The target is a bacterial NAD(P)H-dependent oxidoreductase.

Target sequence: MSSASPATSPKGRVLVLYAHPCPESFNAAVHEVVVETLAKSGWEVDDCDLNREGFFPVLTEIERRGYHDEPENIEPVRPYVERIQAADAIVMVFPVWNFGYPAILKGFLDRVFLPGVSFKLIDGKVRPGLTNIKKLYACATYGGTRWRAIQNADPPRKCVTRAVWYACGMPKKKYIACYDMNRNTEPKLKAHLERVRREMEAM

Starting binder sequence: MSIPIKDAKEVIKILEAYLNGEISLKELDEKLNAVANRGVDIDEPFDDAYDYMIDKGQDTIPFVASTGLILVKKILEERLAAQ

The predicted pose of the binder on its target:
Amino acid sequence: MSSASPATSPKGRVLVLYAHPCPESFNAAVHEVVVETLAKSGWEVDDCDLNREGFFPVLTEIERRGYHDEPENIEPVRPYVERIQAADAIVMVFPVWNFGYPAILKGFLDRVFLPGVSFKLIDGKVRPGLTNIKKLYACATYGGTRWRAIQNADPPRKCVTRAVWYACGMPKKKYIACYDMNRNTEPKLKAHLERVRREMEAM
Amino acid sequence: MSIPIKDAKEVIKILEAYLNGEISLKELDEKLNAVANRGVDIDEPFDDAYDYMIDKGQDTIPFVASTGLILVKKILEERLAAQ
């Protein structure tokens, strides 16, 4: 059964992975701009609000023991595997907490990026498995300065722009960051939302 | 262009002051933050510069030493010239 919806969506299907628990947060405002703009631009938006959907982030003992047992390994997370495999693009929306992803987003990677999903073994070589993804965008917010993020090697940026990017077959990628959230102003936040809008329109 | 011409010229001047040794890193941060805080999106050229360095395997070079900030300045100058 095909999981794609090609005929009614001129740009295709985009999976939005959203990982902030608070509806009053700036991340919620970013999420709203992302979803609204992509829909208006002709994307079929699959809005995956991980917190609202109650996504359980821990790879269990049973899941780990069956990690390599394709295709049955996807069963605990099959709905999410089907959603990412049906997508033509991914947009991740998240705060950087403690120099990394929120646990719920990292848990999505841990539980869904499985053998046979995120990578394949072909002729003894690891190959990307999510080559259906043609565009990989991330909207990340940082409490601290860009200098501190760079000083700490900016792990969430590199996880997106290298690791997730490779799993997707090296698609067009863009990492859209807003720094210094601890010292923000209304004009700064508005400018960032406008940047996000422009980037989603261009996607 | 995502950054107004006047503001791009101001950012270039701030970067030049740092690169020429006229201001400290703390002063660079404060001056850039003041531009951002009045609603100018300065993060975009920084994202572009840093992601370029990451793609070229140059991310182990200190961004603030000269390479990263020179690239930000270059990106802004090229965008101004295209106006």
């Amino acid at each position: 059964m095909s999981s794609a919806s090609p005929a009614t969506s001129p740009k295709g299907r985009v999976l939005v992975l959203y990982a902030h628990p608070c509806p009053e947060s700036f991340n919620a405002a970013v999420h709203e701009v992302v979803v609204e703009t992509l829909a208006k631009s002709g994307w079929e938006v699959d809005d995956c609000d991980l917190n609202r959907e109650g996504f359980f982030p821990v790879l269990t003992e049973i899941e780990r023991r069956g990690y390599h047992d394709e295709p049955e390994n996807i069963e605990p997370v099959r709905p999410y595997v089907e959603r990412i495999q049906a997508a033509d693009a991914i947009v991740m929306v998240f705060p950087v907490w403690n120099f990394g992803y929120p646990a719920i987003l990292k848990g999505f990677l841990d539980r869904v990026f499985l053998p046979g999903v995120s990578f394949k073994l072909i002729d003894g070589k690891v190959r990307p498995g999510l080559t259906n993804i043609k565009k990989l965008y991330a909207c990340a917010t940082y409490g601290g300065t860009r200098w501190r993020a760079i000083q700490n090697a900016d792990p969430p940026r590199k996880c997106v722009t290298r690791a997730v990017w490779y799993a997707c077959g090296m698609p067009k990628k863009k990492y859209i960051a807003c720094y210094d959230m601890n010292r923000n102003t209304e004009p700064k936040l508005k400018a960032h939302l406008e940047r996000v809008r422009r980037e989603m329109e261009a996607m | 262009m995502s950054i107004p011409i006047k503001d791009a010229k101001e950012v270039i001047k701030i970067l030049e002051a740092y690169l020429n040794g006229e201001i400290s890193l703390k002063e660079l941060d404060e001056k850039l933050n003041a531009v951002a805080n009045r609603g100018v999106d300065i993060d975009e050229p920084f994202d572009d510069a840093y992601d370029y360095m990451i793609d070229k395997g140059q991310d182990t070079i200190p961004f603030v030493a000269s390479t990263g900030l020179i690239l930000v300045k270059k990106i802004l100058e090229e965008r101004l010239a295209a106006q």

Every structure and binding outcome here is a computer prediction, and none has been measured.

Problem: With the starting binder as the reference, what follows from p.Arg38Val in helix 2 and p.Asp43Ser in helix 3?

Solution: Predicted affinity falls sharply, and the candidate cannot be placed reliably on the target. In the reference, binder Arg38 only grazes target Pro187, while binder Asp43 forms a salt bridge with target Arg146. Serine has no charge to offer, making that lost pairing the likelier cause, though the edits are not tested separately.

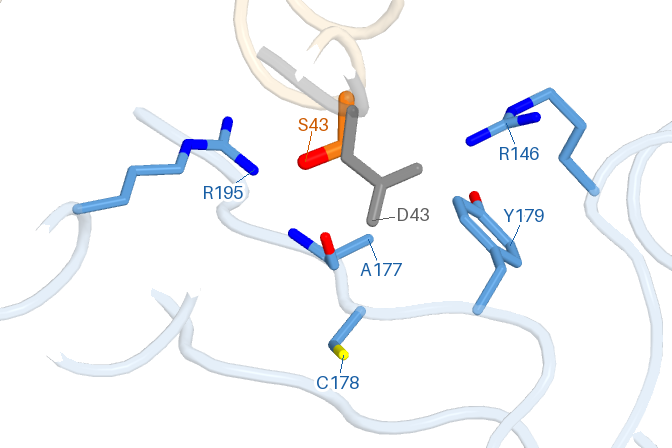
The p.Asp43Ser edit overlaid on the reference pose near target Arg146 and Tyr179, with the old side chain gray, the new one orange and target residues blue. These views use one predicted model apiece and draw its polar contacts as dashes; the text follows the consensus of the predictions, so the two can differ.

Problem: How does the binder fare with p.Asp47Tyr in helix 3 and p.Asp59Asn in the following loop?

Solution: It is predicted to bind more weakly, with no dependable pose. Binder Asp47 pairs with target Arg157 and Arg195 and hydrogen-bonds to the backbone of Ala177. Binder Asp59 pairs with target Lys158 and Arg162. Both replacements are neutral, so they probably leave this positively charged surface short of partners.

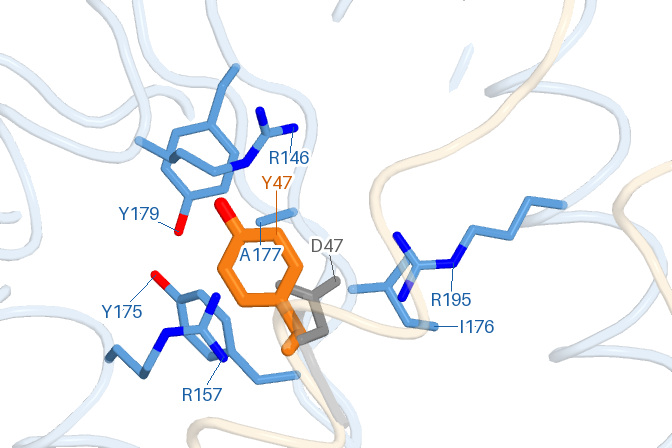
The p.Asp47Tyr edit overlaid on the reference pose near target Arg157, Ala177 and Arg195.

Problem: What happens when helix 3 takes both p.Phe46Tyr and p.Tyr50His?

Solution: Predicted affinity is much lower, and the binding position becomes uncertain. Binder Phe46 rests against target Arg146 and Trp147, and binder Tyr50 lies across target Ile150, Asp154 and Arg157. Adding a hydroxyl to the first ring and making the second smaller and more polar could each disturb this packing.

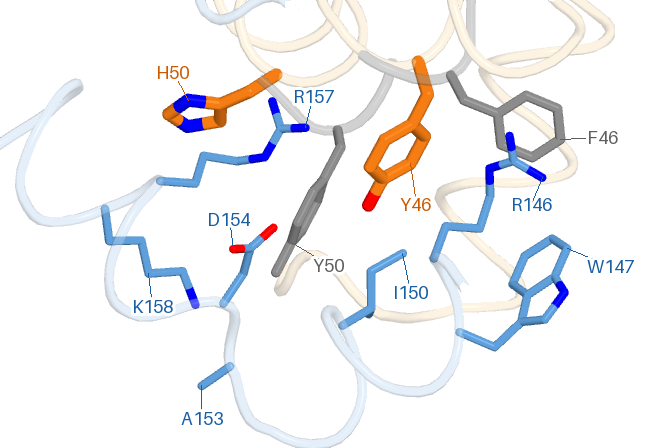
The p.Phe46Tyr and p.Tyr50His edits overlaid on the reference pose near target Arg146, Trp147, Ile150, Asp154 and Arg157.

Problem: What is the effect of p.Ser66Ala in helix 4?

Solution: The edit is expected to hurt badly, and no trustworthy complex emerges. Binder Ser66 has no lasting contact with the target, so the contacts do not explain this result. Its hydroxyl may matter within the binder itself, but that is speculation.

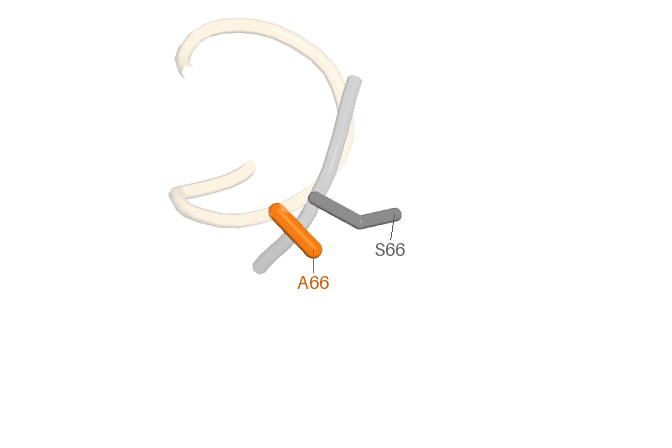
The p.Ser66Ala edit overlaid on the reference pose, with no target residue close enough to draw.

Problem: How do p.Asn37Ser in helix 2 and p.Asp47Met in helix 3 compare with the reference?

Solution: Predicted affinity falls steeply, leaving the pose unresolved. Binder Asn37 sits against target Thr185 and hydrogen-bonds to it through its own backbone, a bond serine could in principle keep. Methionine cannot replace the salt bridges from binder Asp47 to target Arg157 and Arg195. Both candidates that neutralize Asp47 lose ground, suggesting that its charge matters, although each carries another edit.

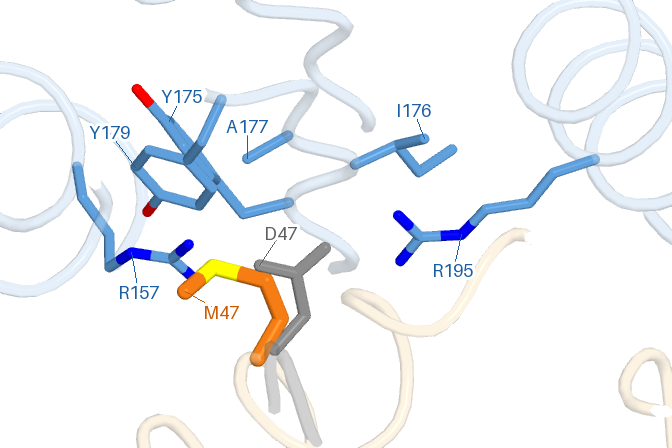
The p.Asp47Met edit overlaid on the reference pose near target Arg157, Ala177 and Arg195.

Problem: What does p.Ile54Arg do in helix 3?

Solution: The candidate is predicted to bind more weakly, and its placement is unreliable. Binder Ile54 nestles against target Arg157, Lys158 and Arg162, with a backbone hydrogen bond to Arg162. Isoleucine can lie along the hydrocarbon stems of these residues, whereas arginine probably spoils that fit and brings a positive charge among like charges.

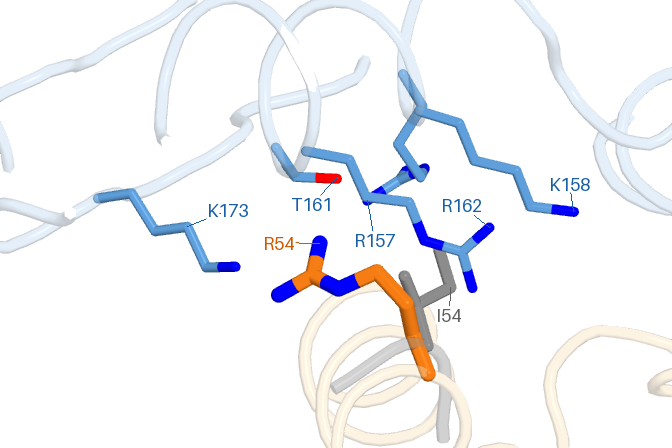
The p.Ile54Arg edit overlaid on the reference pose near target Arg157, Lys158 and Arg162.

Problem: What comes of p.Phe63Met and p.Leu69Met, both in helix 4?

Solution: Predicted affinity rises sharply, and this candidate becomes the reference. Binder Met69 lies against target Trp147 as the leucine did, while Met63 gives up the phenylalanine's contact with target Ile150. Binder Ile61 now packs against both Trp147 and Ile150, and binder Tyr50 gains a hydrogen bond to target Asp154. In exchange, binder Leu28 leaves Trp147, binder Asp29 loses its hydrogen bond to that residue, and binder Ile54 stops packing against target Arg162. The flexible methionines may let helix 4 settle better over this hydrophobic patch, but neither can be credited alone.

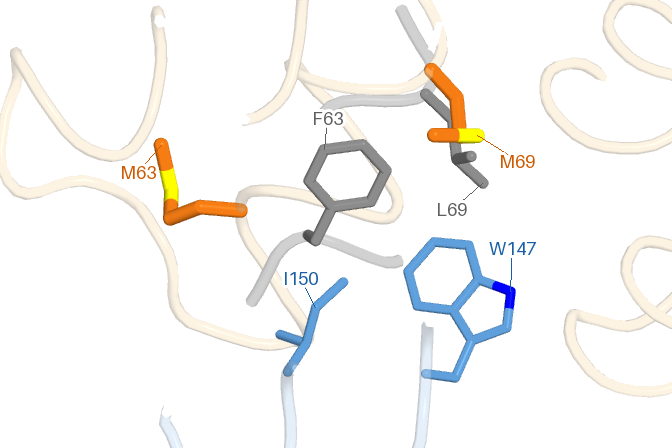
The p.Phe63Met and p.Leu69Met edits beside target Trp147 and Ile150.

Problem: With both methionines carried forward, what follows from p.Leu25Met in helix 2 and p.Asp51Trp in helix 3?

Solution: The pair is predicted to be very harmful, and no clear binding mode remains. Binder Leu25 touches target Trp147 in the reference, and binder Asp51 forms a salt bridge with target Arg157. Methionine keeps the hydrophobic character of the first site, while tryptophan trades a small acid for a bulky neutral ring. Either could contribute.

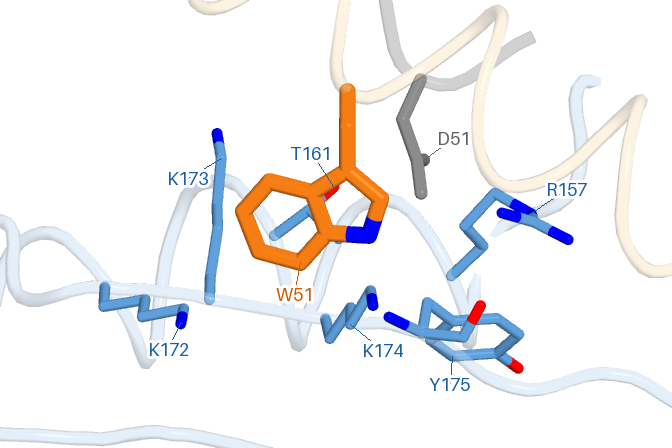
The p.Asp51Trp edit overlaid on the reference pose near target Arg157, Thr161 and Lys173.

Problem: What does p.Asp51Trp do on its own?

Solution: Predicted affinity is far lower, again without a reliable pose. This edit is therefore enough to cause a large loss, probably by removing the salt bridge to target Arg157 and crowding the site. The effect of p.Leu25Met alone remains unknown.

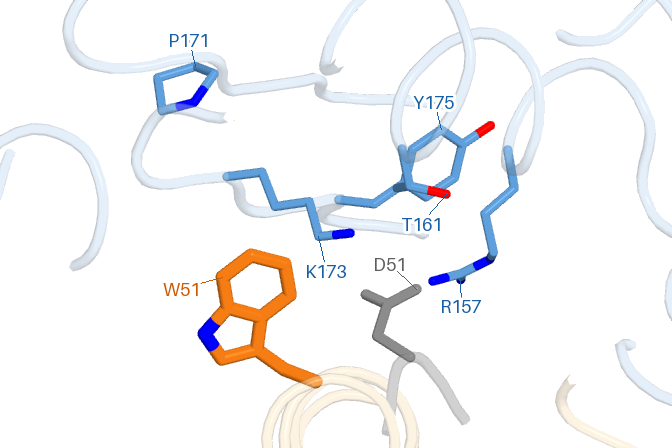
The p.Asp51Trp edit overlaid on the reference pose near target Arg157, Lys173 and Tyr175.

Problem: How does the binder respond to p.Ile54Glu in helix 3 and p.Ile61Asp in helix 4?

Solution: Predicted affinity falls. Binder Glu54 forms salt bridges with target Arg162 and Lys173 and a hydrogen bond to Thr161, replacing the isoleucine's packing against Arg157 and Lys158. Binder Asp61 loses the hold that Ile61 has on target Trp147, Ile150 and Gln151.

Elsewhere, binder Leu28 and the Asp29 hydrogen bond return to target Trp147 as binder Leu25 leaves it, and binder Asn33 meets target Arg183. Salt bridges from binder Asp41 to target Arg195 and from binder Glu44 to target Arg198 disappear. The new charge pairs apparently fail to repay these losses. Both charges tried at position 54 accompany a decline, though here p.Ile61Asp may be responsible.

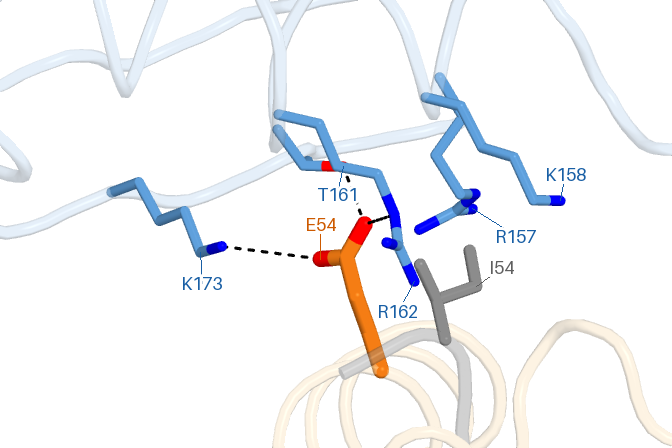
The p.Ile54Glu edit beside target Arg157, Lys158, Thr161, Arg162 and Lys173.

Problem: What is the effect of p.Asn33Asp in helix 2?

Solution: The candidate is predicted to bind much more weakly, and its pose is in doubt. Binder Asn33 only brushes target Asp180, Arg183 and Lys188. A new acid might be repelled by Asp180, which already has binder Asp29 nearby, but such faint contacts do not readily explain so large a loss.

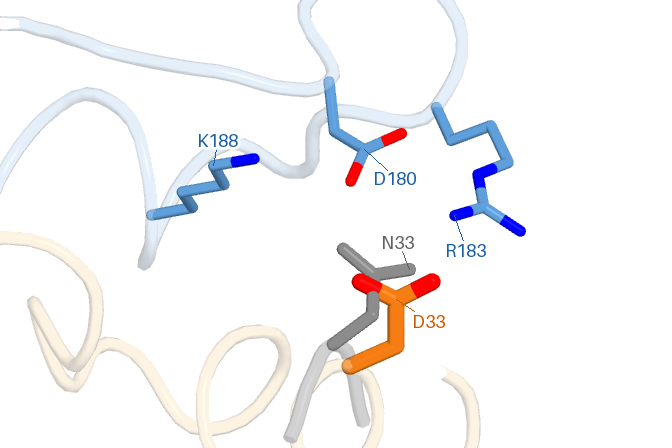
The p.Asn33Asp edit overlaid on the reference pose near target Asp180, Arg183 and Lys188.

Problem: What happens with p.Asn37Val in helix 2 and p.Gly39Asp in the next loop?

Solution: Together they are expected to hurt greatly, and the complex is no longer well defined. Binder Asn37 holds target Thr185, while binder Gly39 just skims target Pro187, Lys188 and Ala191. As with serine earlier, the shorter valine may fit poorly against Thr185. Replacing glycine could also restrict the loop or crowd the target, and the two effects cannot be separated.

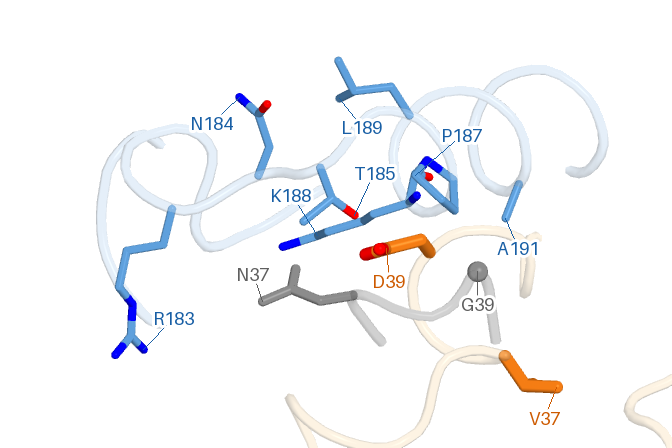
The p.Asn37Val and p.Gly39Asp edits overlaid on the reference pose near target Thr185, Pro187, Lys188 and Ala191.

Problem: What does p.Pro62Glu do near the start of helix 4?

Solution: Predicted affinity is higher, and this candidate becomes the reference. Neither proline nor glutamate at this position makes steady contact with the target, and binder Tyr50 loses its hydrogen bond to target Asp154, so contacts do not account for the gain. Glutamate may suit the beginning of the helix, or add general attraction toward a basic surface.

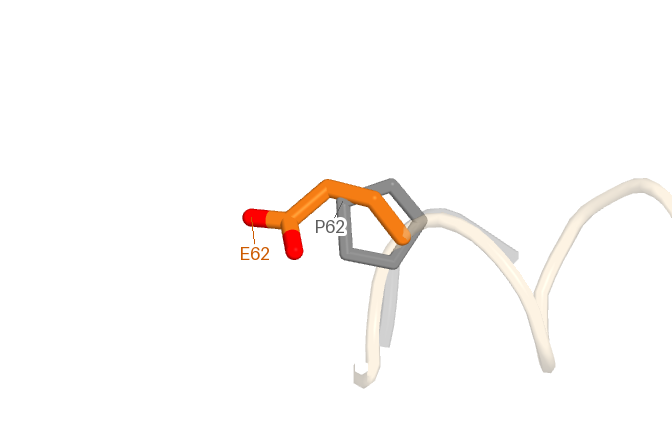
The p.Pro62Glu edit, with no target residue close enough to draw.

Problem: With Glu62 now included, what follows from p.Glu44Asp and p.Tyr50Phe in helix 3?

Solution: Predicted affinity falls a long way, and no convincing pose is found. Binder Glu44 lies against target Arg195 and forms a salt bridge with Arg198, close to the like-charged Glu199. Aspartate keeps the charge but may not reach. Binder Tyr50 packs against target Ile150, Asp154 and Arg157, and phenylalanine keeps its ring while dropping the hydroxyl. The reference already lacks the hydrogen bond to Asp154, so losing that bond is not the explanation.

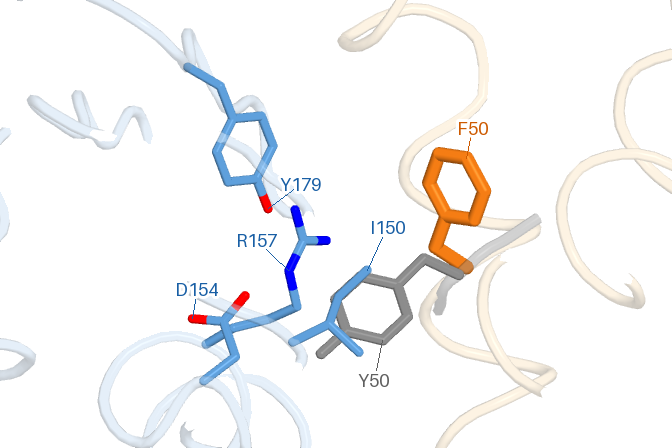
The p.Tyr50Phe edit overlaid on the reference pose near target Ile150, Asp154 and Arg157.

Problem: How does helix 3 fare with p.Asp43Gln and p.Tyr50Arg?

Solution: The candidate is predicted to bind far more weakly, with no settled position on the target. Binder Asp43 pairs with target Arg146 and hydrogen-bonds to the backbone of Tyr179, and neutral glutamine cannot keep the salt bridge. Arginine at position 50 removes the aromatic ring and puts a positive charge near target Arg157. Every replacement of Asp43 or Tyr50 accompanies a large loss, which suggests both matter, though none is tested alone.

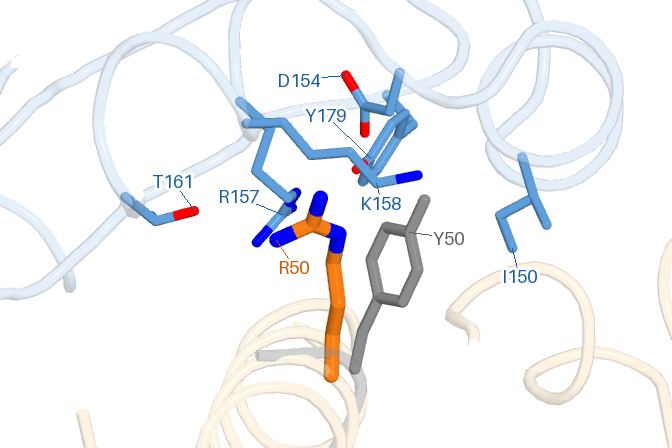
The p.Tyr50Arg edit overlaid on the reference pose near target Ile150, Asp154, Arg157 and Lys158.

The best design carries p.Pro62Glu, p.Phe63Met and p.Leu69Met. It is predicted to bind much more tightly than the starting binder, and its interface is modelled with confidence.

Final binder sequence: MSIPIKDAKEVIKILEAYLNGEISLKELDEKLNAVANRGVDIDEPFDDAYDYMIDKGQDTIEMVASTGMILVKKILEERLAAQ

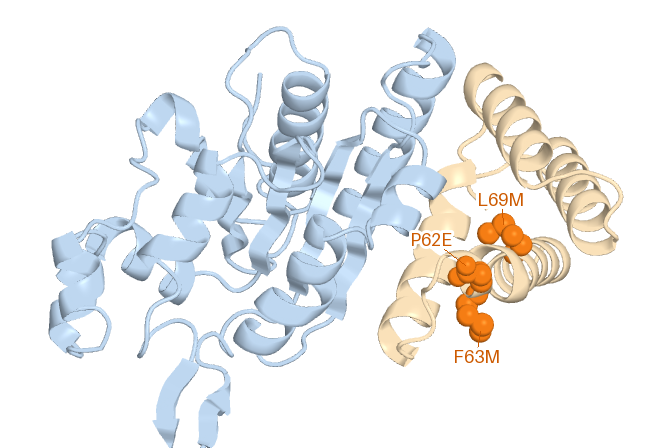
The whole final complex, with the target pale blue, the binder pale orange and the side chains that differ from the start as orange spheres.

The predictions favor a binder that meets this target's basic residues with acids. Binder Asp43 serves target Arg146, Asp47 serves Arg157 and Arg195, and Asp51 serves Arg157. Binder Asp41 and Glu44 face target Arg195 and Arg198, while binder Asp29, Asp55 and Asp59 pair with target Arg183, Lys173 and the Lys158 and Arg162 site, respectively. Asp29, Asp41 and Asp55 are never edited, so their support comes from contacts alone.

They also favor hydrophobic cover for target Trp147 and Ile150, supplied by binder Leu25, Phe46, Ile61, Val64, Ala65 and Met69, with Tyr50 and Ile54 extending the packing toward target Arg157 and Lys158. Binder Asn37 holds the target loop at Arg183 and Thr185. Glu62, and Met63 in combination with Met69, are favored despite having no steady target contact.

The predictions argue against neutralizing the interface acids, especially with a bulky ring at position 51, and against charging the packing positions 50, 54 and 61, although much of that evidence comes from paired edits. Even conservative edits with little or no target contact call for caution, since p.Asn33Asp and p.Ser66Ala are each predicted to be very harmful.